The starting design is a 93-residue minibinder modelled against a DUF4230 domain-containing protein from a Bacteroidales bacterium. Its long second strand pairs with the edge of a target sheet, while its two helices and third strand lie against the target's helices.

Target sequence: MKINVPLTEKSFLLKYNGYIKAGVDFESMKVDVSGKDIHISLPRARILDTMIDEKSIKVYNESINAFNPLTIADYNKAIMKEKENMVSGAISQGILKDASKQAEMVLTAIMKDMGFENIKITQEIKIPQPQ

Starting binder: KKLNLEFDDDPFFDELEKMLLGEDGDARIYFENGRLVLEQKVDAEASISGSKSDDDDGEREFDFDKKKFEYDREEIRKMYEELKDILLKKLNQ

Predicted complex (target, then binder):
Amino acid sequence: MKINVPLTEKSFLLKYNGYIKAGVDFESMKVDVSGKDIHISLPRARILDTMIDEKSIKVYNESINAFNPLTIADYNKAIMKEKENMVSGAISQGILKDASKQAEMVLTAIMKDMGFENIKITQEIKIPQPQ
Amino acid sequence: KKLNLEFDDDPFFDELEKMLLGEDGDARIYFENGRLVLEQKVDAEASISGSKSDDDDGEREFDFDKKKFEYDREEIRKMYEELKDILLKKLNQ
Repeated sequence: MKINVPLTEKSFLLKYNGYIKAGVDFESMKVDVSGKDIHISLPRARILDTMIDEKSIKVYNESINAFNPLTIADYNKAIMKEKENMVSGAISQGILKDASKQAEMVLTAIMKDMGFENIKITQEIKIPQPQ
Repeated sequence: KKLNLEFDDDPFFDELEKMLLGEDGDARIYFENGRLVLEQKVDAEASISGSKSDDDDGEREFDFDKKKFEYDREEIRKMYEELKDILLKKLNQ
């Protein structure tokens, strides 16, 4: 029997479902009112939570054999990395922009219902200003 | 000044609901802990390779259908009431 750990790549396919939550915090928004004019400075949207449905996880082992099995540590590391990749992918697809847009739509509608005539909503921008 | 918190027979609520409700989609909007939350479903497939545990260890595909936002009627009502309460507190400052 060979006692040989090949340097070949460990390869597998991982399929799963999940959810990503992005949110806009209205508690920290800043409101400036003058008569029927209102200006709201809205915080930036941010990722609140990332969840993989553990029951949905399916692993397909394309190149794993009896001499190089998938360990529990390998599995857990892959899942942790996938949460990071889900976040990056969701941001790339515009989830933060979508959350901000929905927040602005809701605020605008409610401000109009409350009787404000000139509604300005700006997104808070944190620009690093060293010195 | 006192905000009107009676929402049940307000035509504004019906108009707000129509404006925000979308077709069936992978994203749900609701209000929680003073935040507007967008919860988006994802279906993912990752082809992972790399015996050396490198940083870039495969290809990934994420299926996001983020153009269809779903609002629940009860969540719209809750959102309206909670946001008005937040605004009332700020206007009393």

Nothing here is measured: the structures are computed, and every verdict on binding comes from a prediction of the interface. Substitutions always refer to the binder, and each design is compared with the running best, initially the starting sequence.

The first design combines Leu3Tyr, Lys41Leu, Asp43His and Leu91Glu. Leu3 is off the interface, Lys41 grazes target Gly18 and Tyr19, Asp43 hydrogen-bonds to target Asn17, and Leu91 rests on target Val33. The set is predicted to be neutral and is not kept. Histidine preserves the hydrogen bond and glutamate still reaches Val33, which suggests some latitude at both positions.

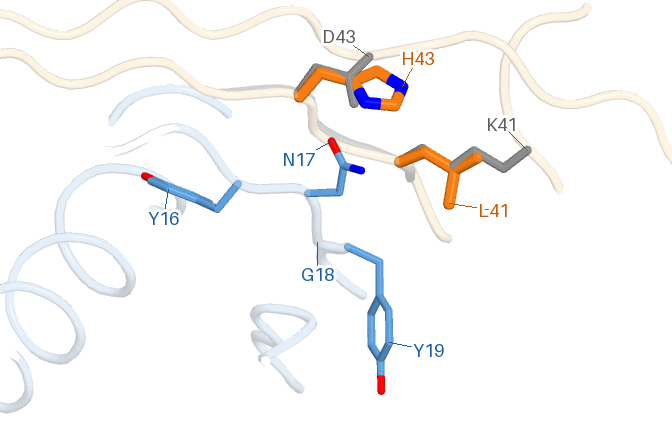
Asp43His and Lys41Leu beside target Tyr16 through Tyr19, with old side chains gray, new ones orange and target residues blue. Each close-up shows one of several predicted models, with close polar atoms joined by dashes; the text follows the consensus of the predictions, so the two can differ.

Ser53Glu changes a loop residue with no lasting hold on the target. The prediction is neutral, so the running best stands. The glutamate finds no partner either, and its charge presumably just meets solvent.

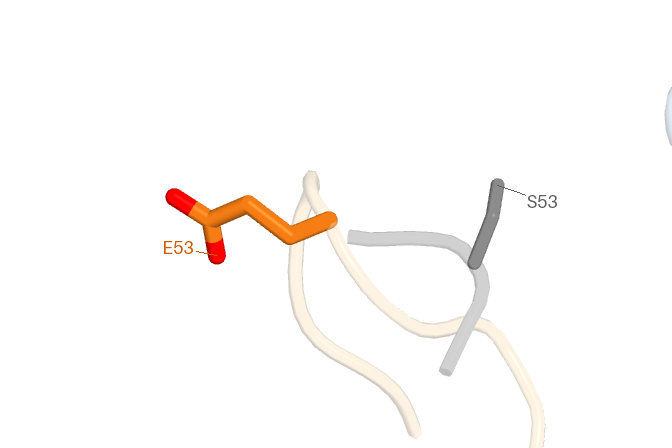
Ser53Glu, with the old binder overlaid on the new pose and no target residue near enough to draw.

Next come Gln40Glu, Asp55Glu, Phe64Ser and Lys84Arg. Gln40 pairs through its backbone with target Ile20, Asp55 is free, Phe64 covers target Gly89, Ala90 and Gln93, and Lys84 brushes target Ile110. This is also predicted to be neutral and is set aside. Glu40 keeps the pairing and reaches target Ile95, while Ser64 gives up most of the ring's contact. Either that ring is dispensable or gains elsewhere offset its loss.

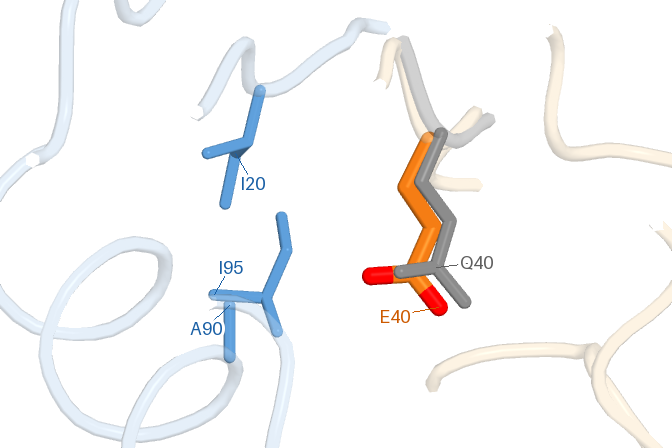
Gln40Glu with target Ile20, Ala90 and Ile95.

Gly34Met, Leu36Glu, Glu45Gln and Ile86Val arrive together. Gly34 bonds to the backbone of target Phe26, and Leu36 nestles among target Phe26, Gln102, Ala103 and Val106. Glu45 lies over target Leu13 and Lys15, and Ile86 against target Phe26 and Glu27. The design comes out far behind in the prediction. Glu36 loses Val106 and puts a carboxylate in a largely nonpolar pocket, a likely cost. But Gln45 and Val86 shed contacts too, and Met34 may strain the loop.

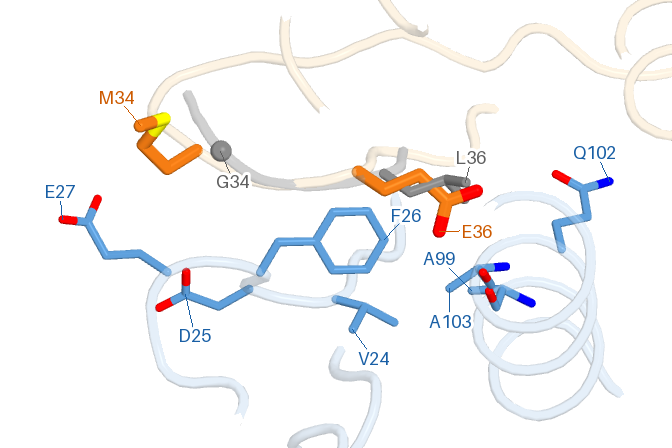
Leu36Glu and Gly34Met among target Val24 through Glu27, Ala99, Gln102 and Ala103.

Leu91Ile alters only the second-helix residue that leans on target Val33. It is predicted to be neutral and is not adopted. Isoleucine also reaches target Phe116, but binder Leu83 slips off target Leu107, so the packing may simply be redistributed.

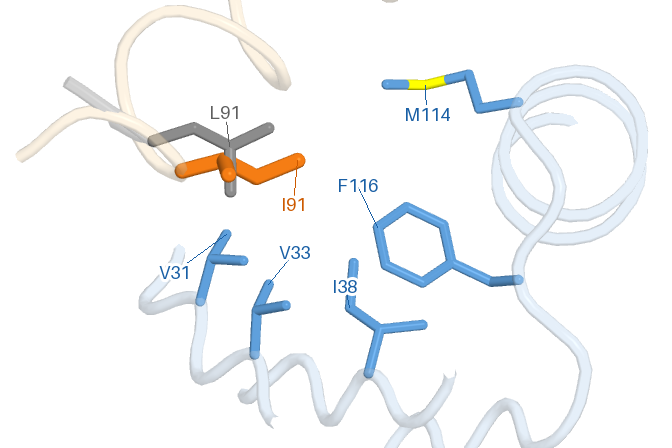
Leu91Ile near target Val31, Val33, Ile38, Met114 and Phe116.

The same Leu91Ile now accompanies Asp24Phe, Arg35Tyr and Asp43Asn. Asp24, in the first helix, holds nothing, and Asp43 bonds to target Asn17. Arg35 lies across target Val24, Asp25 and Leu48, close to the like charge of target Arg46. The combination is predicted to be beneficial, and all four substitutions enter the running best.

Phe24 now spreads over target Asp98, Lys101, Gln102 and Met105, and Tyr35 keeps the arginine's packing without its repulsion. Binder Glu23 and Glu32 gain salt bridges to target Lys101 and Lys21, respectively. Since Leu91Ile did little alone and Asn43 loses the hydrogen bond, the aromatics are the likeliest contributors, though neither is isolated.

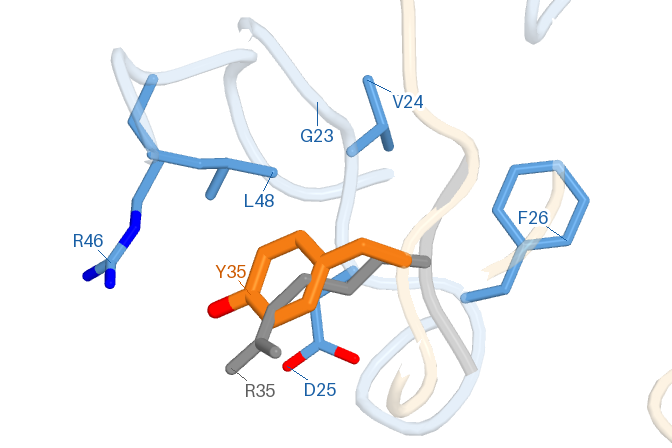
Arg35Tyr with target Gly23 through Phe26, Arg46 and Leu48.

Another design carries Glu39Phe, Ile48Val, Asp54Gly and Phe64Tyr. Glu39 sits against target Lys21, Ile48 against target Phe12 and Leu14, Asp54 just within reach of target Lys77, and Phe64 on the target helix around Ala90. It comes out behind in the prediction. Phe39 adds contact with target Tyr19 and Tyr64 adds hydrogen bonds, but Val48 no longer reaches Leu14. Removing two acids from beside target lysines may also hurt.

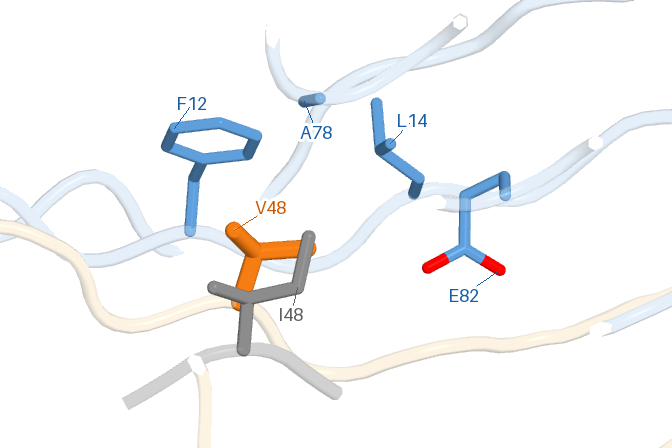
Ile48Val beside target Phe12, Leu14, Ala78 and Glu82.

Then come Leu36Ile, Gly50Ala, Tyr80Pro and Lys84Phe. Leu36 occupies its pocket by target Phe26, and Gly50 pairs with target Lys10. Tyr80 and Lys84 both touch target Ile110 and hold target Asp113, by a hydrogen bond and a salt bridge respectively. The set is predicted to be strongly deleterious. Ile36 and Ala50 retain the old contacts, but both links to Asp113 vanish. Proline probably also disrupts the binder's second helix, since it cannot donate a backbone hydrogen bond.

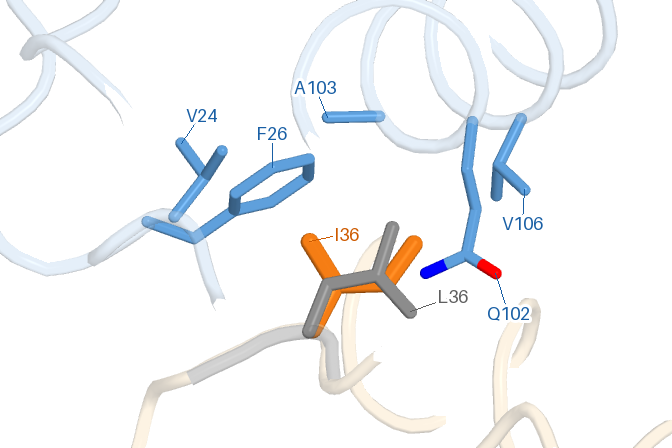
Leu36Ile surrounded by target Val24, Phe26, Gln102, Ala103 and Val106.

Leu20Phe enlarges a first-helix residue that lightly touches target Gln102, Met105 and Val106. On its own it is predicted to be deleterious. The ring only skims Val106, while binder Glu23 loses its salt bridge and binder Phe24 leaves target Asp98. The extra bulk seems to nudge the helix out of position.

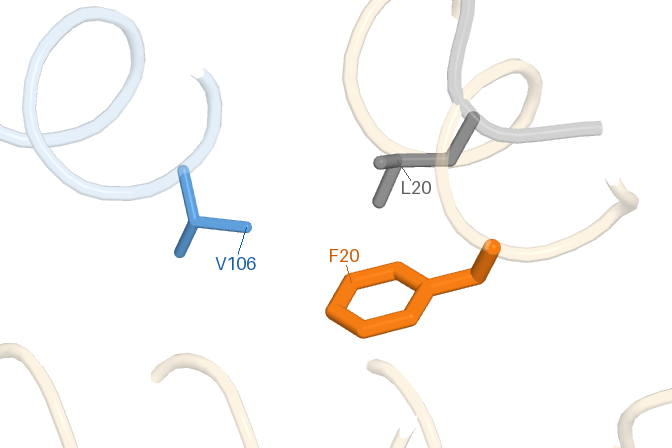
Leu20Phe near target Val106, with the old binder overlaid on the new pose.

Ala44Met lengthens a second-strand residue that pairs with target Tyr16 and touches it. The design comes out ahead in the prediction and becomes the running best. Methionine keeps both interactions and extends to target Met86. A flexible, nonpolar chain plausibly fills space between the target's sheet and helix that alanine leaves empty.

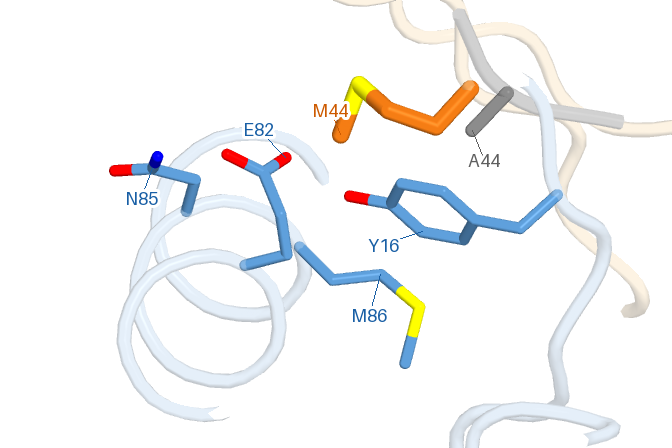
Ala44Met with target Tyr16, Glu82, Asn85 and Met86.

The next set is Glu32Phe, Arg60Lys, Ile86Val and Leu87Gln. Glu32 forms a salt bridge with target Lys21, and Arg60 another with target Glu82. Ile86 is a marginal contact near target Phe26, while Leu87 sits among target Met29, Val31, Ile110 and Met114. The result falls far behind in the prediction. Both salt bridges disappear, and Gln87 shifts toward target Leu107 and Met111, placing a polar amide in greasy surroundings. Any of these could contribute.

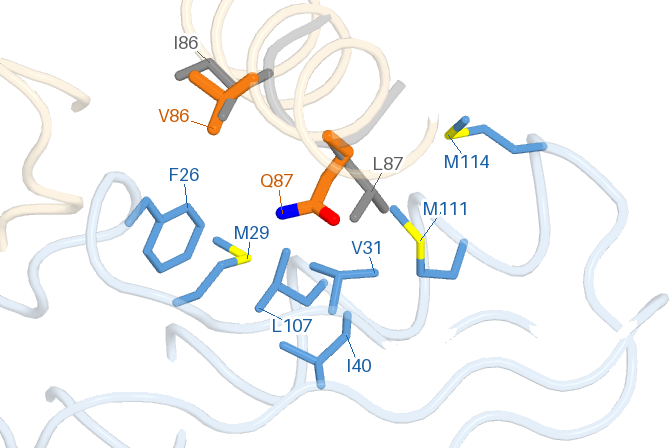
Leu87Gln and Ile86Val amid target Phe26, Met29, Val31, Ile40, Leu107, Met111 and Met114.

Leu36Phe changes just the residue enclosed by target Phe26, Gln102, Ala103 and Val106. It is predicted to be deleterious. The ring meets the same neighbors, but binder Leu16 loses target Met105 and Ala109. The pocket appears to suit leucine's size and shape, with a bulkier occupant perhaps displacing the first helix.

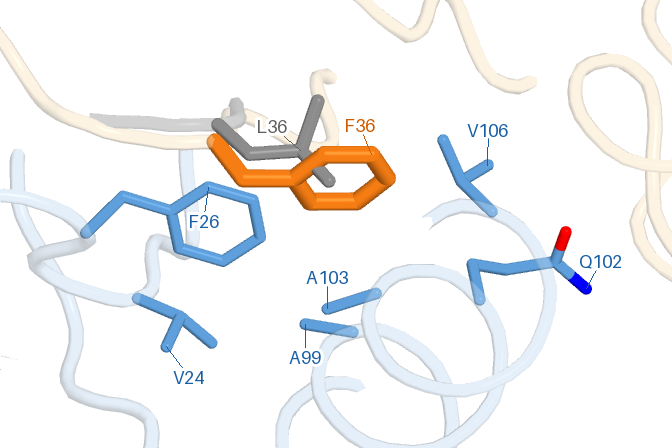
Leu36Phe with target Val24, Phe26, Ala99, Gln102, Ala103 and Val106.

Phe24Tyr is tried with Tyr30Gln, Asp63Ser and Ile86Val. Phe24 covers the target helix from Asp98 to Met105, Tyr30 hydrogen-bonds to target Lys21, Asp63 has no partner, and Ile86 skims target Phe26, Glu27 and Met29. The prediction puts this design behind. Tyr24 loses Met105 and Gln30 loses the hydrogen bond, either of which could explain it. Ile86Val has appeared only in losing combinations, so its own effect is unknown.

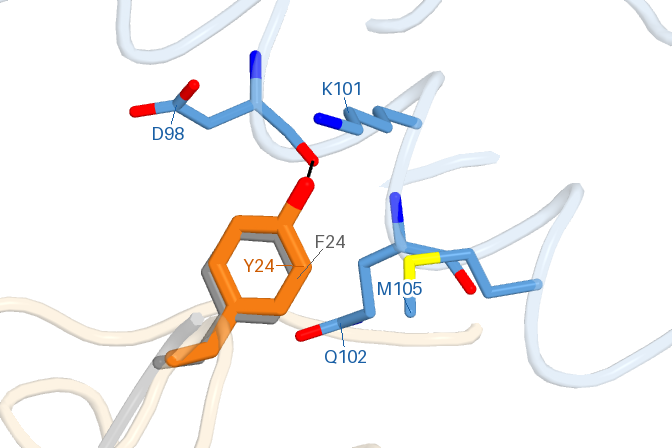
Phe24Tyr against target Asp98, Lys101, Gln102 and Met105.

Val42Lys, Gly50Tyr, Phe64Val and Ile91Phe follow. Val42 tucks against target Gly18, Ile20 and Met86, and Gly50 pairs with target Lys10. Phe64 lies on target Ala90 and Gln93, and Ile91 on target Val33, Ile38 and Phe116. Together they are predicted to be severely deleterious, even though Tyr50 and Phe91 both add contacts. Val64 loses touch with the target, but the earlier serine was tolerated there. Lysine's charge beside Ile20 and Met86 is a likelier problem, as is crowding by the new rings.

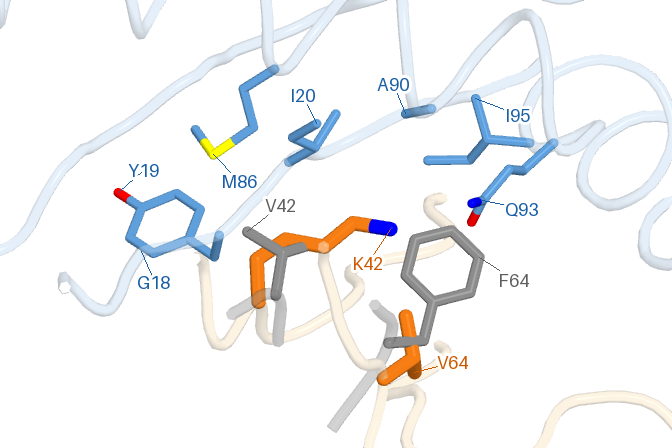
Val42Lys and Phe64Val near target Gly18 through Ile20, Met86, Ala90, Gln93 and Ile95.

Another group is Met19Phe, Glu23Asp, Glu39Ser and Ser51Asn. Met19 and Glu23 both touch target Met105, with Glu23 also bridging to target Lys101. Glu39 rests on target Lys21, and Ser51 grazes target Thr8. This one comes out behind in the prediction. Asp23 loses both partners, probably because it is too short, and Ser39 makes only glancing contact. Binder Glu32 also loses its bridge to Lys21, so weaker charge pairing is a reasonable explanation.

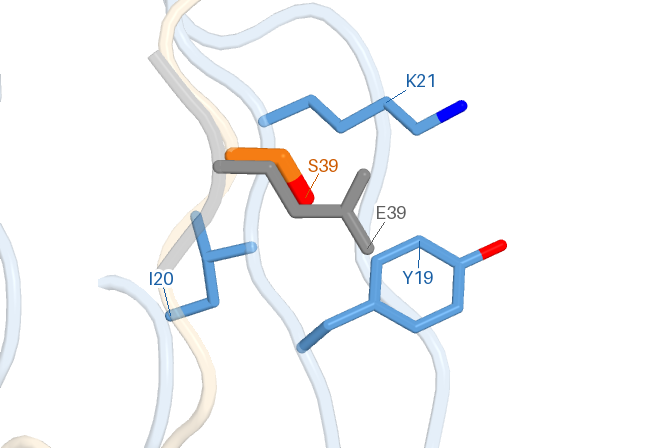
Glu39Ser beside target Tyr19, Ile20 and Lys21.

Ser49Asn replaces a second-strand residue lying against target Ser11. It is predicted to be neutral and is not carried forward. Asparagine swaps that contact for a hydrogen bond to target Glu9, apparently an even trade.

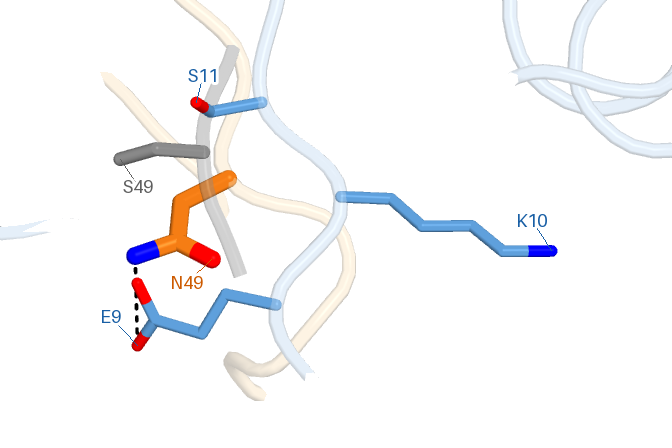
Ser49Asn with target Glu9, Lys10 and Ser11.

Ile48Val returns alongside Phe64Glu, Leu88Phe and Lys90Ile. Ile48 touches target Phe12 and Leu14, Phe64 target Ala90 and Gln93, and Leu88 target Met114. Lys90 hydrogen-bonds to the backbone of target Glu27 and Met29. The predicted effect is neutral, leaving the running best in place. Val48 again loses Leu14, Glu64 and Phe88 make only faint contact, and Ile90 loses the hydrogen bonds. The contacts do not explain this tolerance well, but it makes Ile48Val a weaker suspect in the earlier setback.

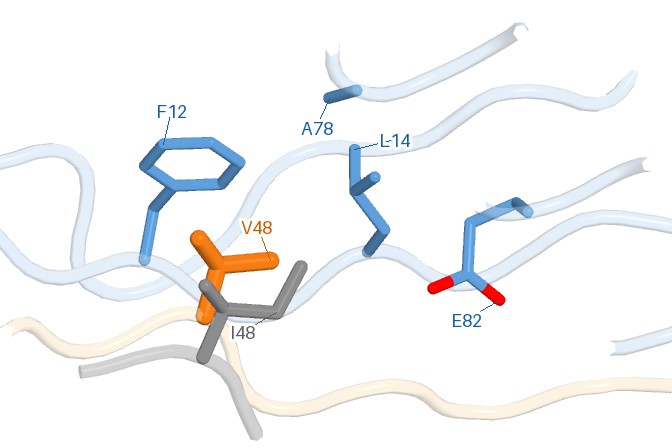
Ile48Val with target Phe12, Leu14, Ala78 and Glu82.

The best design overall carries Asp24Phe, Arg35Tyr, Asp43Asn, Ala44Met and Leu91Ile. It comes out far ahead of the start in the prediction, with a confidently modelled interface.

Final binder: KKLNLEFDDDPFFDELEKMLLGEFGDARIYFENGYLVLEQKVNMEASISGSKSDDDDGEREFDFDKKKFEYDREEIRKMYEELKDILLKKINQ

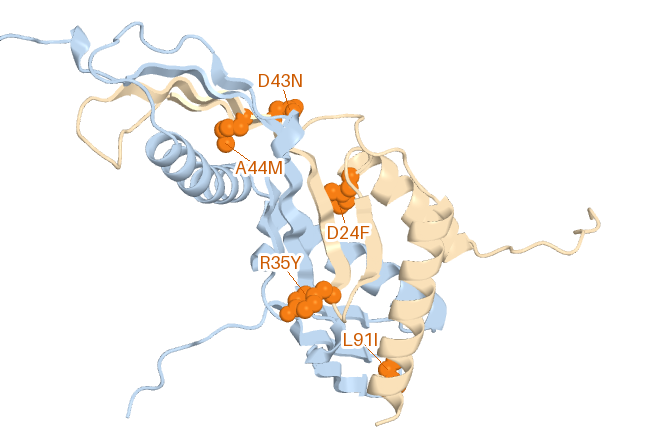
The final complex, with the target pale blue, the binder pale orange and side chains that differ from the start as orange spheres.

For this target, the predictions favor a strand that pairs along the target's edge from Lys10 to Phe26, with well-fitted nonpolar side chains reaching toward its helices. Single substitutions give the firmest guidance: methionine over alanine at binder position 44, and leucine over phenylalanine at 20 and 36. Combined substitutions point to phenylalanine at 24, tyrosine at 35, valine at 42 and leucine at 87.

Around that core, the predictions favor keeping binder Glu23 by target Lys101, binder Tyr30, Glu32 and Glu39 by target Lys21, binder Arg60 by target Glu82, and binder Tyr80 and Lys84 by target Asp113. Binder positions 43, 49, 53, 64 and 91 tolerate at least some variation. The things to avoid appear to be charged or polar groups at 36, 42 and 87, proline in the second helix, and extra bulk where the fit is already close.